Client: One feature of this target stands out: a phenylalanine near its start, a large, greasy side chain in an exposed loop. The target is a DUF771 domain-containing protein, and the starting binder is a nanobody. Both are numbered sequentially along the chain shown.

Target: MSTKTFWYMDDLIEEVGRGRKWIKDNILNIPRFKKEIEEFSHYPINNNDEYIFVGSKMKKWLEDNFKEIERFKYM

Starting nanobody: QVQLQESGGGLVQAGGSLRVSCAASGRTSDIGTTAWFRQAPGKEREFLAAMVWGTILLYGDSVRGRFTISRDYAKNSVDLQLDGLRPEDTAVYYCAAQSKASASRRSGYFDYWGQGTQVTVSS

Modelled complex:
Amino acid sequence: MSTKTFWYMDDLIEEVGRGRKWIKDNILNIPRFKKEIEEFSHYPINNNDEYIFVGSKMKKWLEDNFKEIERFKYM
Amino acid sequence: QVQLQESGGGLVQAGGSLRVSCAASGRTSDIGTTAWFRQAPGKEREFLAAMVWGTILLYGDSVRGRFTISRDYAKNSVDLQLDGLRPEDTAVYYCAAQSKASASRRSGYFDYWGQGTQVTVSS
């Protein structure tokens, strides 16, 4: 199954297996991670906006960073 | 219905530049996203760039810094500027669009496709 061109928050929730708040707090808004992710994504600027990611890049980023993300949950 | 037509392809020497244009006709107010893809012989179609909701720009990894998506307001087209071209950029370049409904549903798939324009880069 090929990856969708764009991913949104629901795609990210499905891939990570955690809720929206957890993903924002532990992935999307961690400063080191955000610098990398925003190279291939759009972060919302107001309540009427939404996250949009280049799907293949987001999937690859998660695969490459899985261990670091899991470490965060023990701290 | 929306129809998309690419133009601006051709033969260019390595290191050169081309601008490809995507003109839309029909119910063009229904477009939420316009994107560019390419496909070289024997390869899978590759995402290059998109303009989402007319303002959000997203780029594929391999072309960031060399290719630029923009709107030409005089022609009402969505263009892709191809700079620093190399022989491996040789491909058919396709324009694609999502309707506003498809973009709003977050489908990630494209409803309309052009026929493509050939770009050939010689060494």
């Amino acid at each position: 199954m090929s990856t969708k061109t764009f991913w949104y928050m629901d795609d990210l929730i499905e891939e990570v297996g955690r809720g929206r708040k957890w993903i924002k707090d532990n992935i999307l808004n961690i400063p080191r991670f955000k610098k990398e992710i925003e190279e291939f994504s759009h972060y919302p600027i107001n309540n009427n906006d939404e996250y949009i990611f280049v799907g293949s890049k987001m999937k690859k980023w998660l695969e490459d960073n899985f261990k670091e993300i899991e470490r965060f949950k023990y701290m | 219905q929306v129809q998309l037509q690419e133009s601006g392809g051709g033969l260019v020497q390595a290191g050169g530049s081309l601008r490809v244009s995507c003109a839309a006709s029909g119910r063009t107010s229904d477009i939420g996203t316009t994107a560019w893809f390419r496909q070289a012989p024997g390869k899978e179609r590759e995402f290059l760039a998109a303009m989402v909701w007319g303002t959000i720009l997203l780029y594929g990894d391999s072309v960031r810094g060399r290719f630029t998506i923009s709107r030409d307001y005089a022609k009402n087209s969505v263009d892709l500027q191809l700079d620093g071209l190399r022989p491996e950029d040789t491909a058919v370049y396709y324009c694609a669009a999502q309707s506003k409904a498809s973009a709003s549903r977050r489908s990630g798939y494209f409803d309309y496709w052009g026929q493509g324009t050939q770009v050939t880069v010689s060494s």

How does the nanobody use that phenylalanine?

Consultant: It is F6, and much of the nanobody gathers around it: T33 in CDR1, F47 in the framework, A50, V52 and L58 in CDR2, and F110 in CDR3. At the edges, polar contacts take over. The binder's R106 pairs with the target's E50, and its R64 with E39. Everything here, structures and binding outcomes alike, is computed; nothing has been measured in a laboratory.

Client: Start with F110, in CDR3 against the target's T5 and F6. What does the change F110->Y do?

Consultant: This variant is expected to be a weaker binder than the starting design, which stays the current lead. F110 rests firmly against T5 and F6, while Y110 only grazes them. Tyrosine is nearly the same size but carries a polar hydroxyl, which probably suits this greasy spot less well.

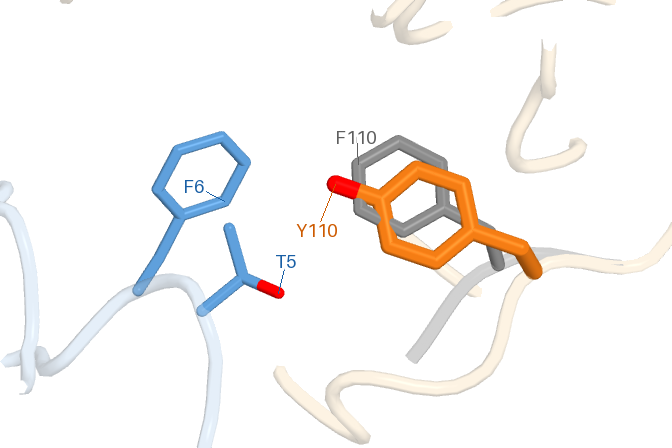
F110->Y beside the target's T5 and F6, with the old side chain gray, the new one orange and the target blue. Each close-up shows one of several predicted models, with close polar atoms joined by dashes; the text follows the consensus of the predictions, so the two can differ.

Client: Next is a pair, Y59->E/R106->F. Y59 ends CDR2 and lightly touches the target's V54; R106 is in CDR3.

Consultant: Compared with the current lead, the pair is expected to be a weaker binder. R106 does several jobs there: a salt bridge with E50, contact with Y8 and a backbone hydrogen bond to K4. Phenylalanine has no charge to offer E50, a likely part of the loss. The variant's own placement is uncertain, and the two changes can't be separated.

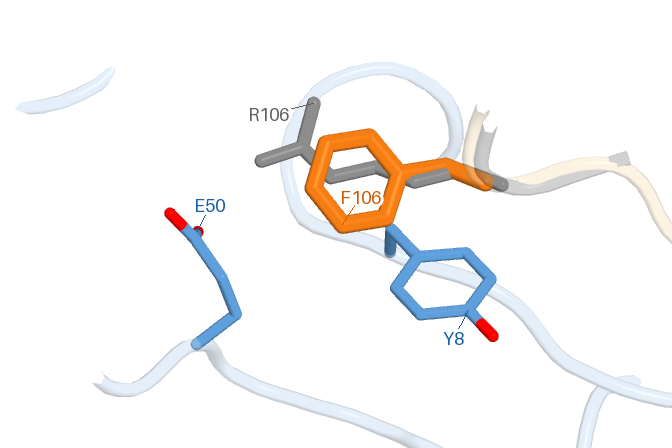
R106->F, from the paired variant, near the target's Y8 and E50.

Client: What about L58->W/Q98->F? L58 is in CDR2, between the target's F6, S41 and I52; Q98 is in CDR3, at the edge of F6.

Consultant: Here the variant is expected to be a much weaker binder, so the lead stands. Both changes add bulky aromatic rings around F6, and there may not be room for them. No dependable arrangement emerges to show which one matters more.

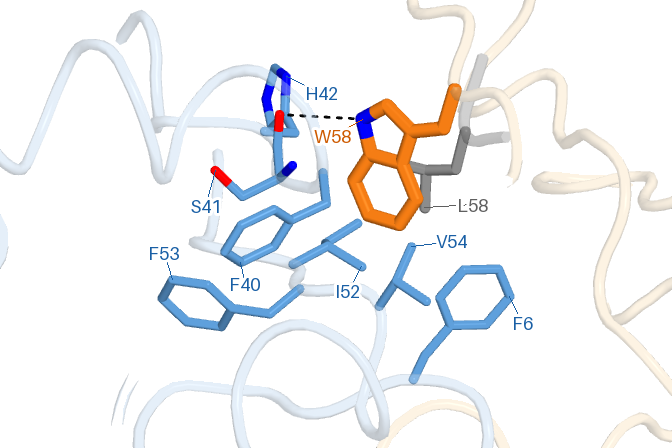
L58->W, from the paired variant, among target residues including F6, S41, I52 and V54.

Client: Then A103->N/R106->G, both in CDR3. A103 lies at the fringe of the target's Y8.

Consultant: Again, a weaker binder is expected than the current lead. Glycine has no side chain, so R106's salt bridge with E50 can't form, which plausibly hurts. How A103->N contributes is unknown, because the modelled position of this variant isn't reliable.

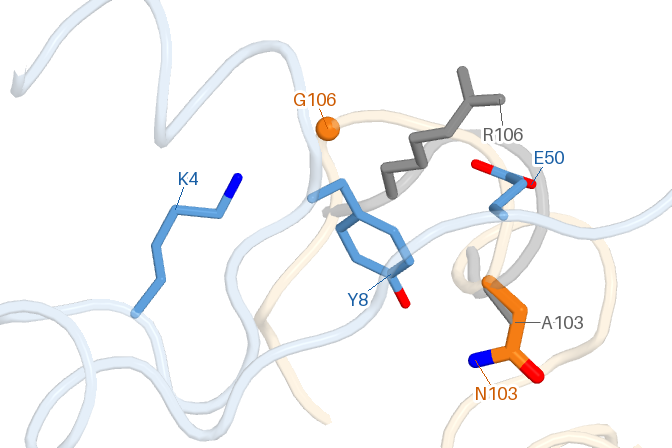
R106->G and A103->N near the target's K4, Y8 and E50.

Client: Would R106->L, on its own, keep enough of that contact?

Consultant: It is expected to be a weaker binder, and this time a single change is responsible. L106 still lies against Y8, but the salt bridge with E50 and the backbone hydrogen bond to K4 are gone. V52 and W53 pick up contacts with I52 and E50, yet these don't make up the difference. The lost charge is the likely reason.

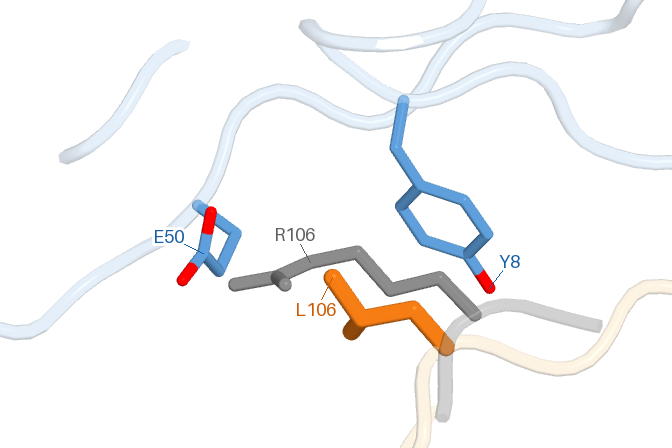
R106->L near the target's Y8 and E50.

Client: Now W53->K/F110->T. W53 is in CDR2 and has no steady contact with the target in the current lead.

Consultant: The prediction is a weaker binder, although K53 gains salt bridges with the target's D49 and E50. T110 loses F110's hold on T5 and F6, the whole nanobody shifts, and F47 and L58 let go of F6. Losing greasy contact around F6 probably outweighs the new charges, but the pair doesn't show which change moves the nanobody.

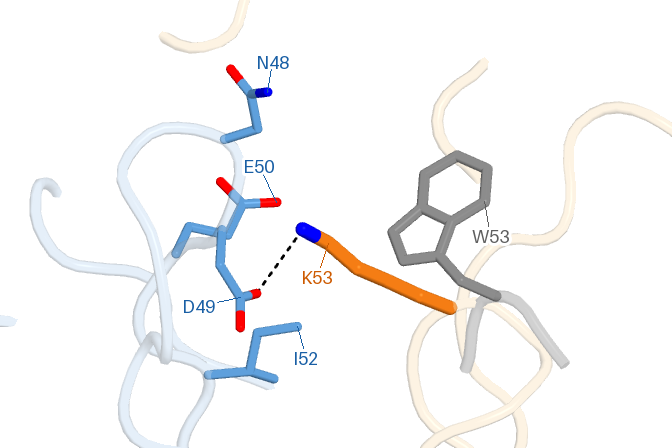
W53->K, from the paired variant, near the target's D49, E50 and I52.

Client: And R106->I/G108->W? G108 is a small CDR3 residue that lightly touches the target's K4 and T5.

Consultant: This one is expected to be a much weaker binder than the current lead. Isoleucine can't replace R106's charge, and tryptophan puts a large ring where there was no side chain. Either could be at fault, and the predicted placement is too unsure to decide.

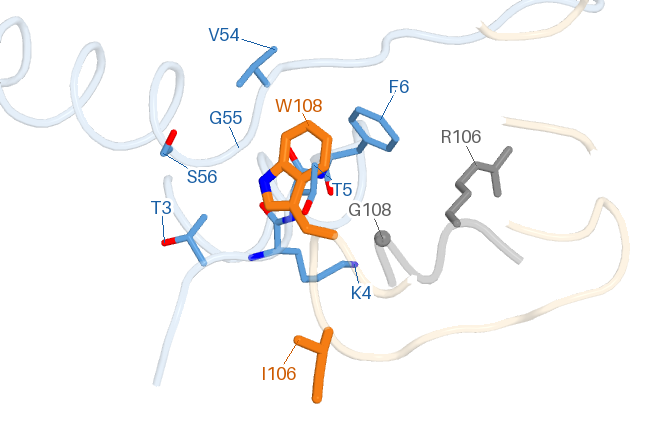
R106->I and G108->W, with the variant laid onto the earlier design's pose, near target residues including K4, T5 and F6.

Client: A50 is a small CDR2 residue against the target's F6. Does A50->V, only slightly larger, fit?

Consultant: No: a much weaker binder is expected from this one change. A50 touches F6 in the lead, and even valine's modest extra bulk may be too much there. The variant has no trustworthy placement to confirm that.

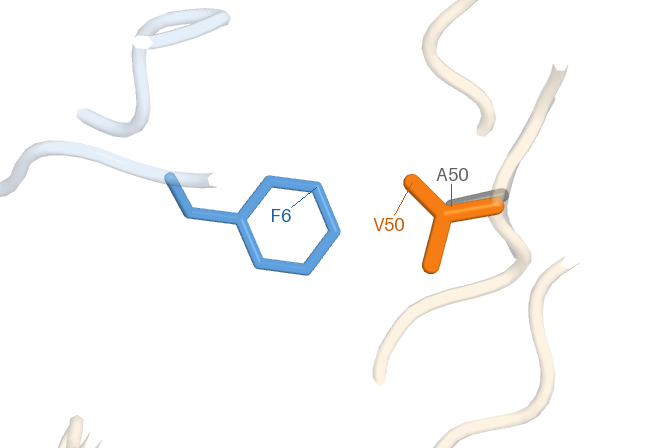
A50->V beside the target's F6.

Client: Back to the position facing T5 and F6, with F110->L.

Consultant: That variant is expected to be a stronger binder and becomes the current lead. L110 still rests on T5 and F6, and like phenylalanine it is nonpolar, which fits the site. Nearby, S107's backbone now hydrogen-bonds to K4 in place of R106's, and G108 forms backbone hydrogen bonds with T5 and F6.

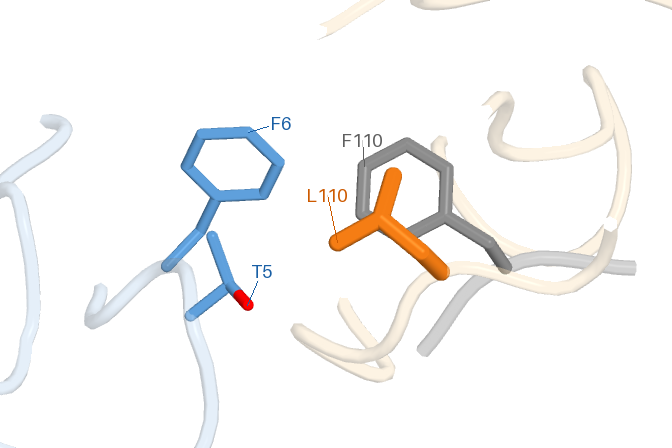
F110->L beside the target's T5 and F6.

Client: With L110 carried forward, what does G108->Y do?

Consultant: The result is expected to be a much weaker binder. In the lead, G108 sits close enough for its backbone to bond with T5 and F6. A large side chain probably disturbs that close approach, though the variant's placement is poorly defined.

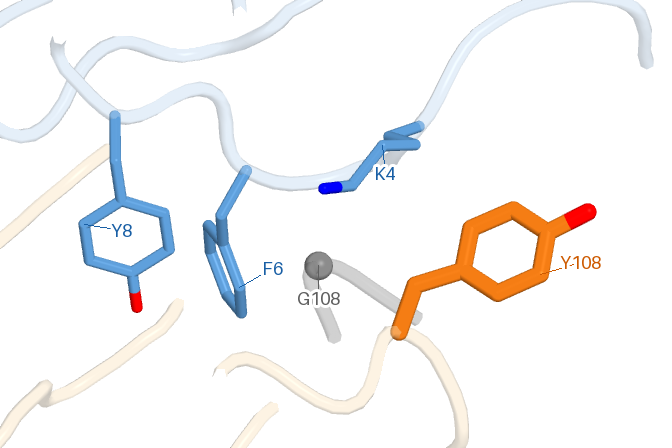
G108->Y near the target's K4, F6 and Y8.

Client: Consider Q98->E/S107->I, both in CDR3. Q98 skirts F6; S107 bonds to K4 through its backbone.

Consultant: Together they are expected to make a stronger binder, and both are carried into the new lead. Direct contacts at the two positions hardly change: E98 still skirts F6, and I107 keeps the backbone bond, which doesn't depend on its side chain. W53 now reaches Y8 and E50, and V52 reaches I52, while L58 loses H42. The contacts don't say which change helps.

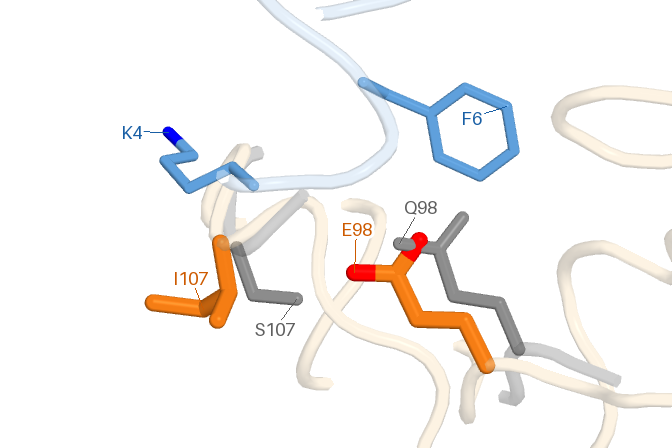
S107->I and Q98->E near the target's K4 and F6.

Client: And V52->D/I107->F? V52 is in CDR2, against F6 and I52.

Consultant: Against the current lead, this is expected to be a much weaker binder. D52 has no steady contact with the target, and a charged side chain is a poor match for greasy F6 and I52. F107 keeps the backbone bond to K4. F47 also loses F6, and W53 loses Y8 and E50. The aspartate is the likelier culprit, but it isn't tested alone.

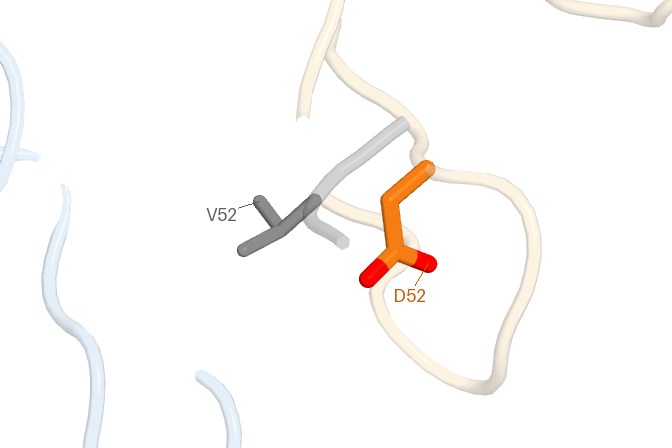
V52->D, with the old binder laid onto the new pose; no target residue is close enough to be drawn.

Client: How about W53->L/I56->Q? Both are in CDR2: W53 touches Y8, E50 and I52, and I56 touches H42 and I52.

Consultant: A weaker binder is expected. Q56 does well by its contacts, hydrogen-bonding to H42 and D49 while staying on I52. L53, however, loses all steady contact, perhaps because it is smaller than tryptophan. That loss may explain the result, but the pairing leaves it open.

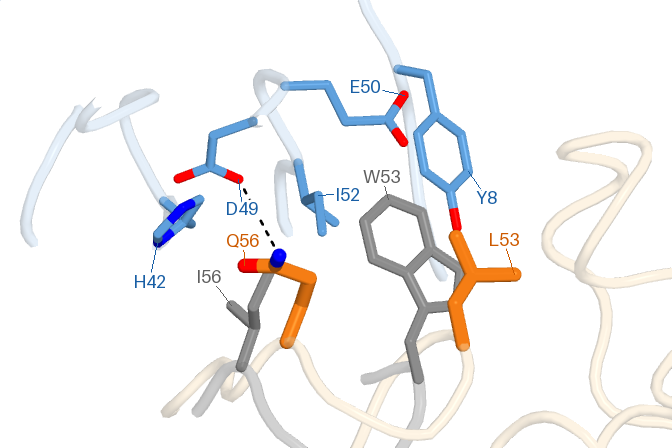
I56->Q and W53->L near target residues including Y8, H42, D49 and E50.

Client: Next, A50->F/I56->H, two more CDR2 changes.

Consultant: The pair is expected to be a much weaker binder than the lead. Phenylalanine is far larger than the alanine that touches F6, so crowding is a reasonable suspicion. I56->H can't be judged from this, since no reliable arrangement is predicted.

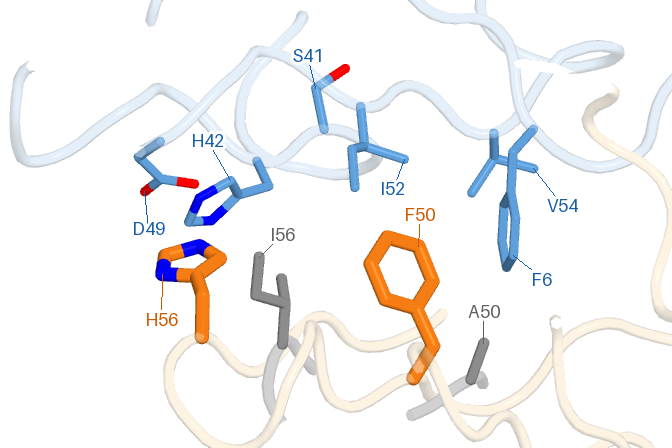
I56->H and A50->F near target residues including F6, H42 and I52.

Client: G108->W, now by itself?

Consultant: By itself, it is still expected to be a much weaker binder. Tryptophan's bulk probably interferes with the backbone bonds that G108 makes to T5 and F6, though the model gives no firm position for it.

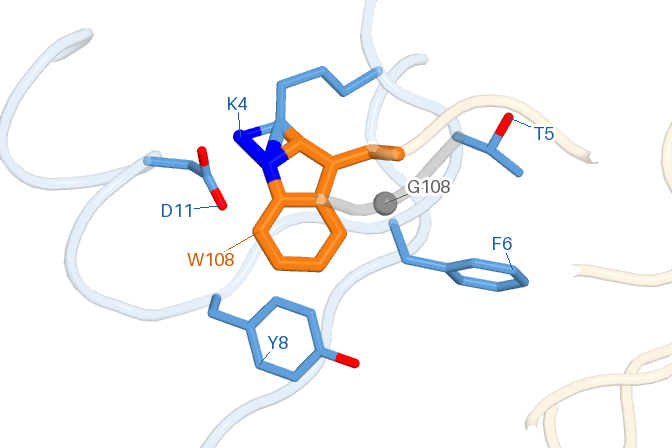
G108->W near target residues including K4, T5, F6 and Y8.

Client: And A50->F alone?

Consultant: Also expected to be a much weaker binder, here with no partner to share the blame. The space beside F6 seems to suit a small residue, although the uncertain placement hides the details.

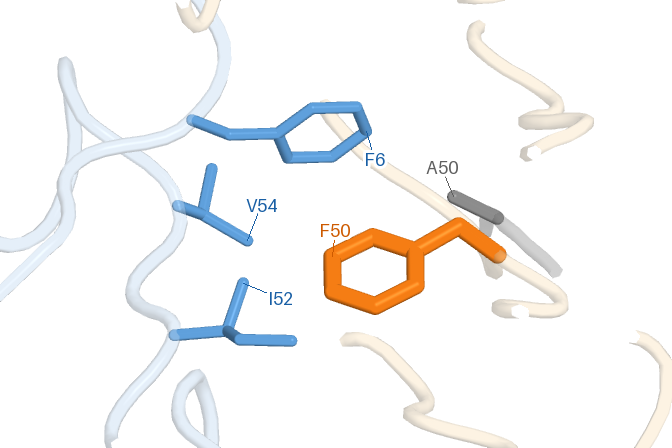
A50->F near the target's F6, I52 and V54.

Client: I56->V/L58->K trims one CDR2 residue and puts a charge on another. L58 touches F6, S41 and V54.

Consultant: This variant is expected to be a much weaker binder, and the lead is unchanged. Lysine's charge is a poor match for F6 and V54, so L58->K is the likelier problem. With both changed and no dependable placement, that remains a guess.

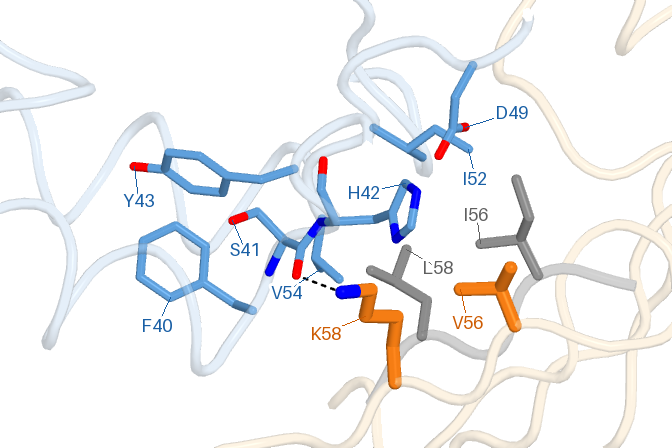
L58->K and I56->V among target residues including S41, H42, I52 and V54.

Client: What of W53->R/S104->E? W53 touches Y8, E50 and I52; S104, in CDR3, has no steady contact.

Consultant: The pair is expected to be a stronger binder, and both changes join the lead. R53 forms a salt bridge with E50 and a hydrogen bond to Y8, so opposite charges plausibly help. E104 still has no steady contact, so its share is unexplained.

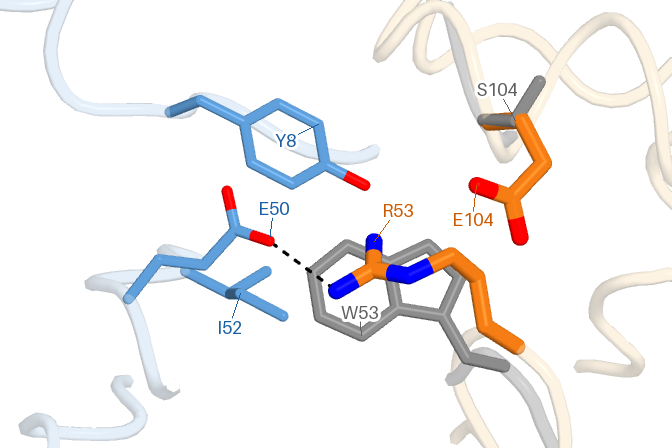
W53->R and S104->E near the target's Y8, E50 and I52.

Client: Which design is best overall?

Consultant: This last one, carrying W53->R, Q98->E, S104->E, S107->I and F110->L. It is expected to be a much stronger binder than the starting design.

Best design: QVQLQESGGGLVQAGGSLRVSCAASGRTSDIGTTAWFRQAPGKEREFLAAMVRGTILLYGDSVRGRFTISRDYAKNSVDLQLDGLRPEDTAVYYCAAESKASAERRIGYLDYWGQGTQVTVSS

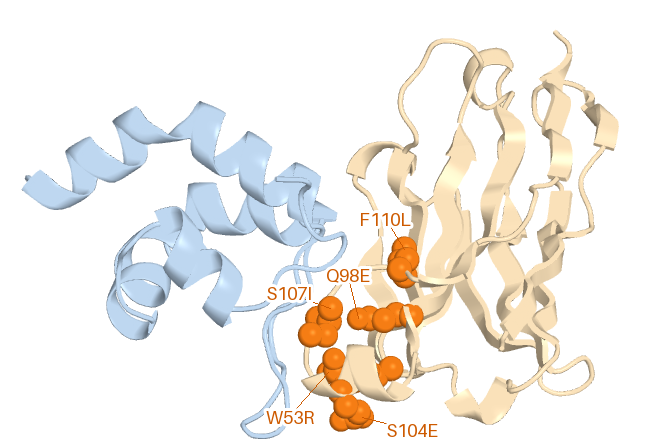
The whole complex, target pale blue and nanobody pale orange, with side chains that differ from the start as orange spheres.

Client: So what does this target want from a binder?

Consultant: The predictions favor a snug, nonpolar surface around F6 with positive charge beside it. Keep position 50 small: valine and phenylalanine each fail alone. Keep 108 as glycine, since tyrosine and tryptophan each fail alone. Position 110 favors leucine over phenylalanine, and phenylalanine over tyrosine.

Near E50, keep R106: leucine alone is weaker, and the other replacements tried fare no better in pairs. Arginine at 53 looks useful, but it is tested only with S104->E, and lysine there appears in a weaker pair.

V52 and L58 seem to need nonpolar side chains of about their present size, and I56 is best left alone, though all three are tested only in pairs. Avoid bulk beside F6, charge facing its greasy neighbors, and the loss of R106's charge.